Mutating a minibinder against ribonuclease VapC

The target is ribonuclease VapC from a Gemmatimonadota bacterium.

Target sequence: MGRRQHRTWRSITTSTSTARRRVAGRVLADTSALLALAHRQDQYHVRAVTIARRFLASGGRFVATPLILAELQGLLLYRRGPEVARGVTTALLEDPAYQWLAVDAEVLEAAASGWLERFRDQRLTLCDAVSFESMRRERIKSAFAFDQHFELAGFKVLAA

Starting binder sequence: MSFLEFMEFEDELEELLPASEEDAEGPDLRRALRRELRAGGAPDPEDIRELRRAAERGDPARAREVLARILRKLRRARRRR

This is the structural model for those sequences.
Amino acid sequence: MGRRQHRTWRSITTSTSTARRRVAGRVLADTSALLALAHRQDQYHVRAVTIARRFLASGGRFVATPLILAELQGLLLYRRGPEVARGVTTALLEDPAYQWLAVDAEVLEAAASGWLERFRDQRLTLCDAVSFESMRRERIKSAFAFDQHFELAGFKVLAA
Amino acid sequence: MSFLEFMEFEDELEELLPASEEDAEGPDLRRALRRELRAGGAPDPEDIRELRRAAERGDPARAREVLARILRKLRRARRRR
């Protein structure tokens, strides 16, 4: 039984003023959500657009990894063709609403030895594992995703 | 141009069809716009917003008018480079 939630994250949220400070409203944008935005025929397209517009209008920022971008570009290359795939890549890299996190060998090793090992009975991609490790390191608790693994890994998922 | 704006533009570009079998302007317009984007052209955000409004109203004739205007602006800008 899960007797208690680990209290560590609460103990690190200290305040030095009369008002409680909040962690920035950063959310990881997963390939599944970005594909839904970029593919009108995706079953989640309308929901994805609604979520993204509301989140960005509230002043939120998305974060992503180079692995997410590579995965998305590869999918769009076959679904929408090279012109659209190249355009999406450029548009995302130039969009100020998106912050791009570095992924070095240390992050890759931690993702493989931690998240891939923990989820060895699942069809978990390296891209997802790197996303989870990056979220952990950046203290990002929520994702924009239509992939069940984010919730299974203990992250919240943006809803409409 | 934001990612969402880019996708809105691309979706309308792909949905561009002739008004009738006699009207071949749709495919020519699409081809010309893609050529301008490949050459580095970028539509004005105001025009993209108008394009979105036309699509929301289900007004393909207006959407085509806006796309044609975008093409004229992009061609003019490229001639000055």

All structures here are models, and every effect on binding is a computed estimate that no experiment has checked.

1. Q: In the starting binder, our first parent, Met1 grazes target Ala91 and Met7 rests against target Ala38. What does M1Y/M7F do? A: It is predicted to diminish binding, and the mutant cannot be placed reliably. A rigid ring may fit poorly where flexible Met7 sat, though Tyr1 could also contribute.

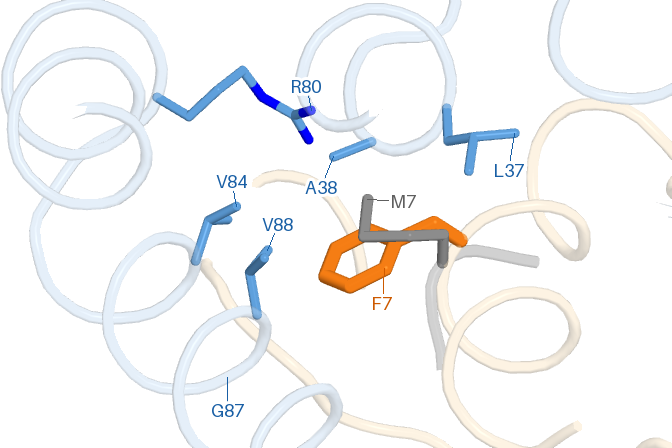
M7F near target Leu37, Ala38 and Val88, with the old side chain gray, the new one orange and target residues blue. Here and below, any dashes link polar atoms that lie close in one sampled model; some don't hold up in repeat predictions, and the text doesn't count them.

2. Q: Binder Leu4 touches target Leu37, while binder Phe6 covers target Gly87, Val88 and Ala91. How does L4V/F6T fare? A: The mutant is predicted to bind more weakly, with no dependable pose. Both replacements are smaller and less suited to a helix, so they may leave nonpolar surface uncovered.

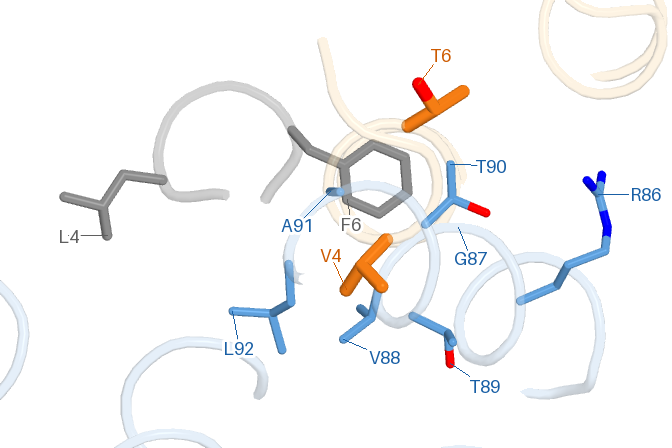
L4V/F6T laid onto the parent's pose, near target Gly87, Val88 and Ala91.

3. Q: Binder Glu14 forms a salt bridge with target Arg80, and binder Arg34 brushes target Val84. What follows from E14D/R34K? A: The pair is predicted to be neutral, so the parent stays. The pose shifts, leaving Asp14 just reaching target Arg40 and Lys34 without a steady partner. Binder Asp11 and Glu12 each lose a salt bridge, perhaps offset by binder Arg38 settling against target Glu83 and Val84.

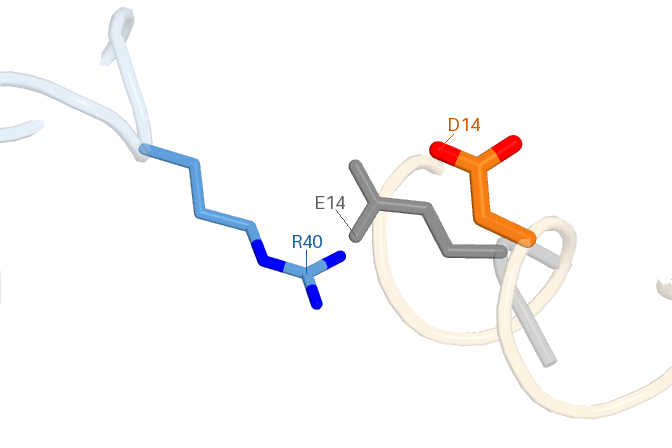
E14D beside target Arg40, with the old binder laid onto the new pose.

4. Q: Binder Phe6 lies over target Gly87, Val88 and Ala91, and binder Arg38 pairs with target Glu83. What about F6Y/R38A? A: This mutant is predicted to bind more tightly and becomes the parent. Tyr6 keeps the ring's contacts. Ala38 nestles against target Arg86 and makes a backbone hydrogen bond to target Thr90, suggesting that a small side chain lets the second helix approach closely. Binder Glu10 gains a salt bridge to target Arg80, while Asp11 and Glu12 each lose one. Neither mutation can be credited alone.

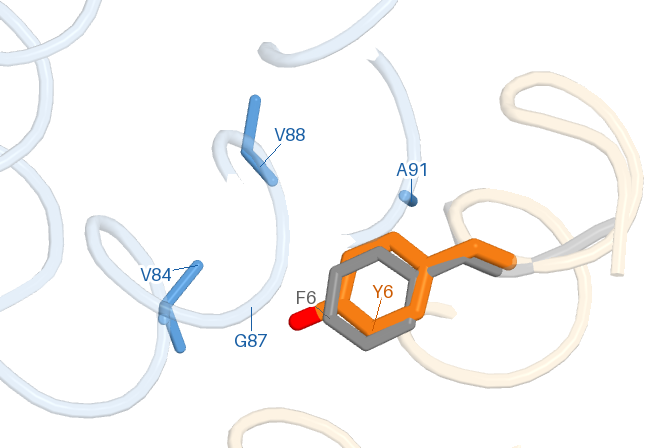
F6Y beside target Val84, Gly87, Val88 and Ala91.

5. Q: On the binder's second helix, Arg35 skims target Glu83 and Leu37 skims target Thr90. Does R35K/L37F matter? A: It is predicted to be deleterious. Both new residues keep the same faint contacts, so the interface offers no clear explanation.

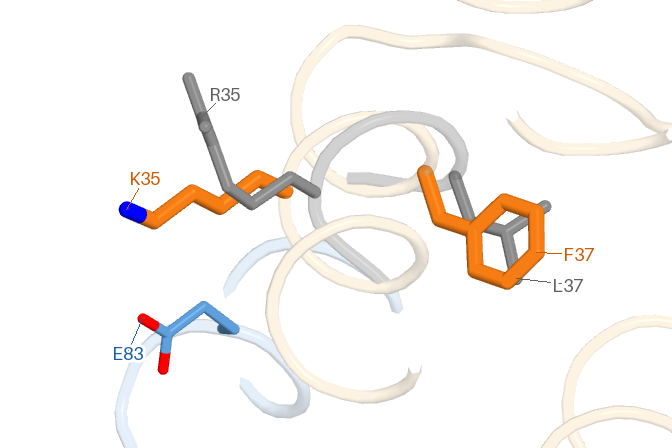
R35K/L37F, with target Glu83 drawn.

6. Q: Binder Arg35 lightly touches target Glu83, and binder Ala38 sits against target Arg86 and Thr90. What is expected of R35S/A38L? A: The mutant is predicted to bind far more weakly, and its placement is uncertain. Branched leucine may crowd the close approach that alanine allows, although Ser35 could also cost helix stability.

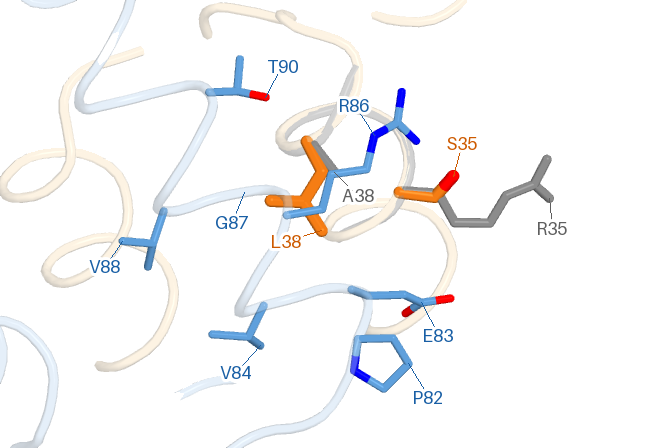
R35S/A38L laid onto the parent's pose, near target Glu83, Arg86 and Thr90.

7. Q: Binder Leu4 meets target Leu37, while binder Arg35 is at the fringe of target Glu83. How does L4D/R35F compare? A: It is predicted to diminish binding sharply, leaving no trustworthy pose. Aspartate puts a charge against a nonpolar neighbor and, like valine earlier, shortens the side chain. That is a plausible cause, but Phe35 is not tested separately.

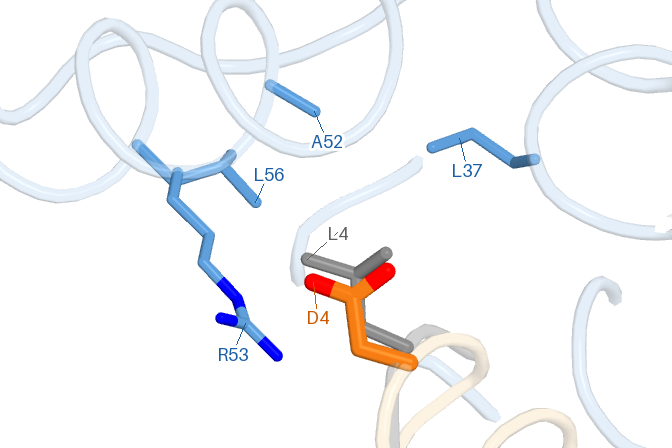
L4D near target Leu37, Ala52, Arg53 and Leu56.

8. Q: In the current parent, Glu14 bridges target Arg40 and Arg80, while Arg31 and Leu37 graze target Glu83 and Thr90, respectively. What does E14H/R31Y/L37F bring? A: The trio is predicted to be strongly deleterious, with no settled binding mode. Histidine removes a negative charge between two arginines, a charge the tolerated Asp14 retained. L37F also appears in mutant 5, however, and may share the blame.

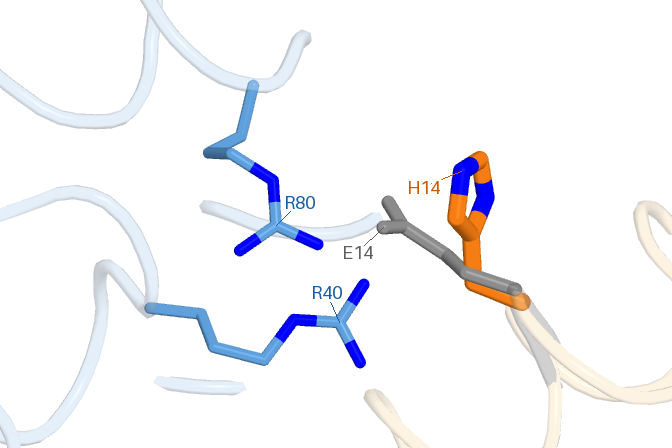
E14H laid onto the parent's pose, beside target Arg40 and Arg80.

9. Q: Binder Arg34 touches target Val84 near the like-charged target Arg80, and binder Arg35 brushes target Glu83. Where does R34S/R35E lead? A: Predicted binding is essentially unchanged, and the parent is kept. Both new residues contact target Glu83, so one repulsion is apparently traded for another, now between glutamates. Binder Tyr6 gains a hydrogen bond to the backbone of target Val84, and binder Asp11 replaces Glu10 as a partner of target Arg80.

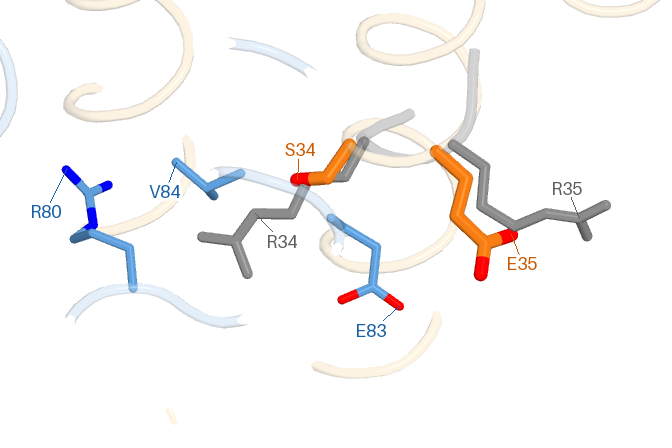
R34S/R35E near target Arg80, Glu83 and Val84.

10. Q: Binder Glu15 just reaches target Arg40, binder Ala38 meets target Arg86 and Thr90, and the binder's loop residue Gly40 skims target Thr90 and Glu94. What happens with E15F/A38Y/G40S? A: The mutant is predicted to bind much more weakly and has no reliable pose. Like leucine, tyrosine may be too bulky for the snug site at 38, whereas the original flexible arginine could reach out to target Glu83. The other two mutations may add to the loss.

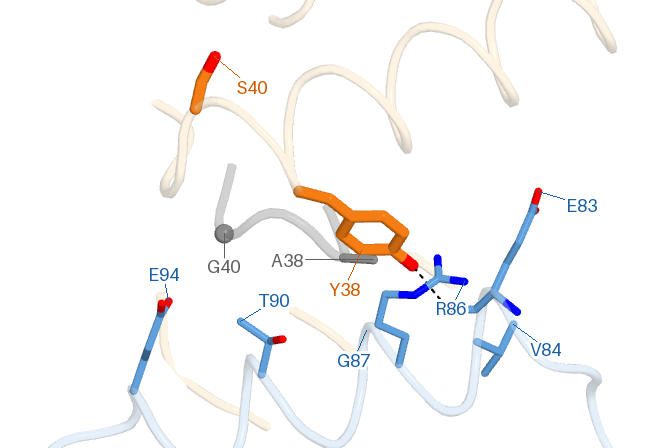
A38Y/G40S near target Arg86, Thr90 and Glu94.

11. Q: Binder Ser2 has slight contact with target Asp95, and binder Met7 leans on target Ala38. What is the effect of S2Y/M7W? A: It is predicted to diminish binding greatly, and the model cannot dock it convincingly. A second aromatic at 7 faring poorly suggests limited room there, though both such mutants also add a tyrosine near the N-terminus.

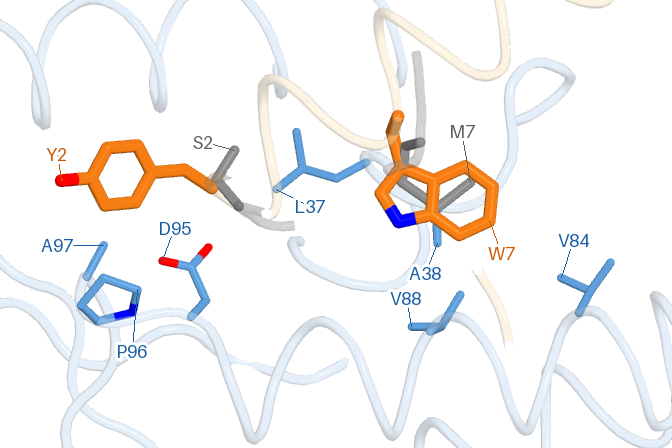
S2Y/M7W near target Leu37, Ala38, Val88 and Asp95.

12. Q: With binder Met7 against target Ala38 and binder Leu37 grazing target Thr90, how does M7K/L37E do? A: These mutations are predicted to be highly deleterious, and the pose becomes doubtful. Lysine is about as slender as methionine, so burying its charge is a likelier problem than size. Glu37 might also disturb the binder's own fold.

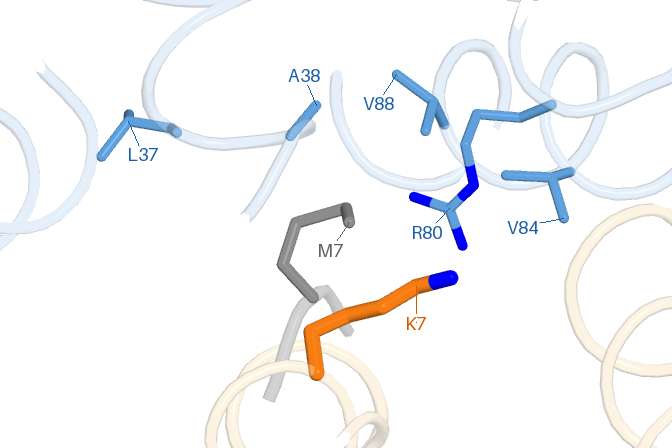
M7K laid onto the parent's pose, near target Leu37, Ala38 and Val88.

13. Q: Binder Met7 contacts target Ala38, binder Glu10 pairs with target Arg80, and binder Glu12 has no steady partner. What comes of M7I/E10D/E12H? A: The combination is predicted to boost binding and is carried forward. Ile7 touches both target Leu37 and Ala38, Asp10 keeps the salt bridge, and His12 remains unengaged. Binder Leu4 reaches target Leu56, binder Asp11 hydrogen-bonds to target His45, and binder Ala38 adds a backbone hydrogen bond to target Arg86, while binder Glu8 loses its bridge to target Arg53. Compact, nonpolar isoleucine plausibly helps, but no mutant isolates it.

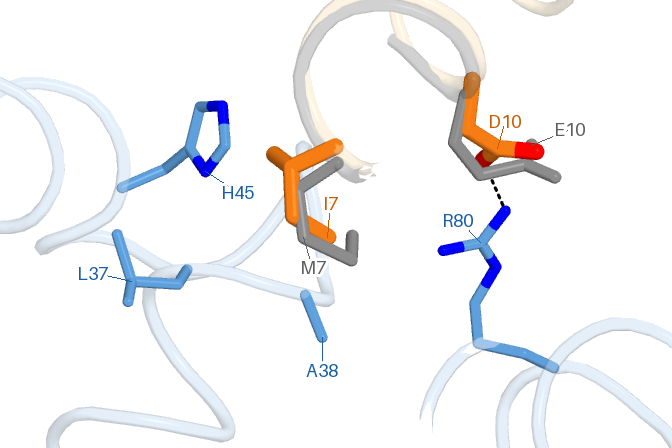
M7I/E10D near target Leu37, Ala38 and Arg80, with the old binder laid onto the new pose.

14. Q: Binder Asp10 pairs with target Arg80, and binder Asp11 contacts target Arg40 and His45. What does D10T/D11P change? A: The mutant is predicted to bind far more weakly, without a credible pose. Threonine cannot form the salt bridge, and proline probably distorts the first helix in the middle of its binding face.

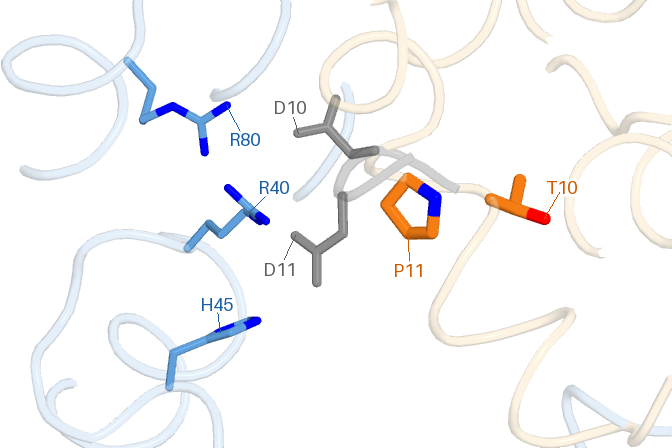
D10T/D11P laid onto the parent's pose, near target Arg40, His45 and Arg80.

15. Q: Binder Ser2 skims target Asp95, while binder Asp11 rests on target Arg40 and hydrogen-bonds to target His45. How does S2T/D11R turn out? A: It is predicted to be beneficial and replaces the parent. Thr2 sits more firmly against target Asp95. Arg11 lies along target Arg40 despite their like charges, giving up the His45 bond. Binder Glu14 and Glu15 gain salt bridges to target Arg40, and binder Phe3 gains contact with target Ala38, although binder Ala38 loses its hydrogen bond to target Arg86. The added contacts may outweigh the losses, with each mutation's share unresolved.

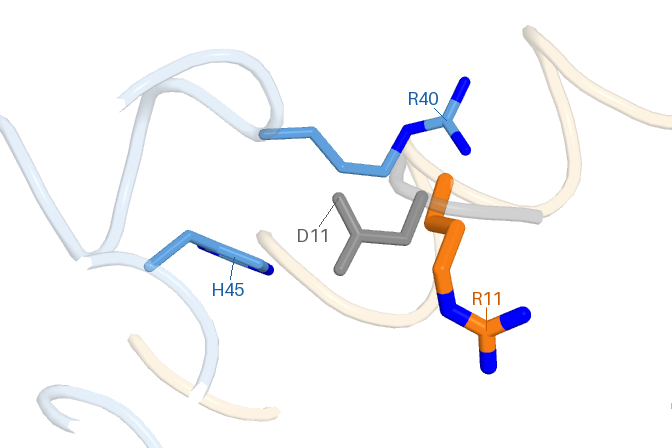
D11R beside target Arg40 and His45.

Mutant 15 is the best design overall. It carries S2T/F6Y/M7I/E10D/D11R/E12H/R38A and is predicted to bind far more tightly than the start, with a confidently modeled interface.

Final binder sequence: MTFLEYIEFDRHLEELLPASEEDAEGPDLRRALRRELAAGGAPDPEDIRELRRAAERGDPARAREVLARILRKLRRARRRR

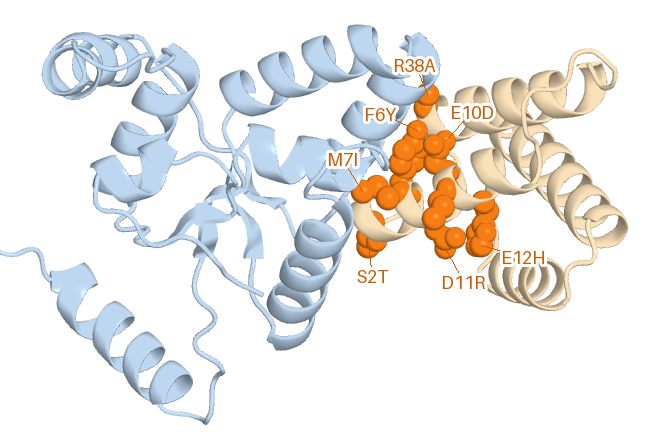
The final complex, with the target pale blue, the binder pale orange and side chains that differ from the start as orange spheres.

What does this target want? The predictions favor a nonpolar face on the binder's first helix. Phe3, never mutated, contacts target Leu37, Ala38, Val88, Leu92 and Tyr98, and makes a backbone hydrogen bond to target Asp95. Around it, the models prefer leucine at 4, an aromatic ring at 6 over target Gly87, Val88 and Ala91, and an aliphatic residue such as isoleucine at 7. Further along, acids at binder positions 10, 14 and 15 pair with target Arg80 and Arg40, while position 11 accepts either aspartate or arginine. On the second helix, a small residue at 38 suits target Arg86 and Thr90, and positions 34 and 35 tolerate some polar substitutions.

The predictions argue against shortening binder residue 4 or 6, placing a ring or charge at 7, putting leucine or tyrosine at 38, removing the acid at 10 or 14, and introducing proline into the first helix. Because every mutant combines mutations, these preferences remain inferences.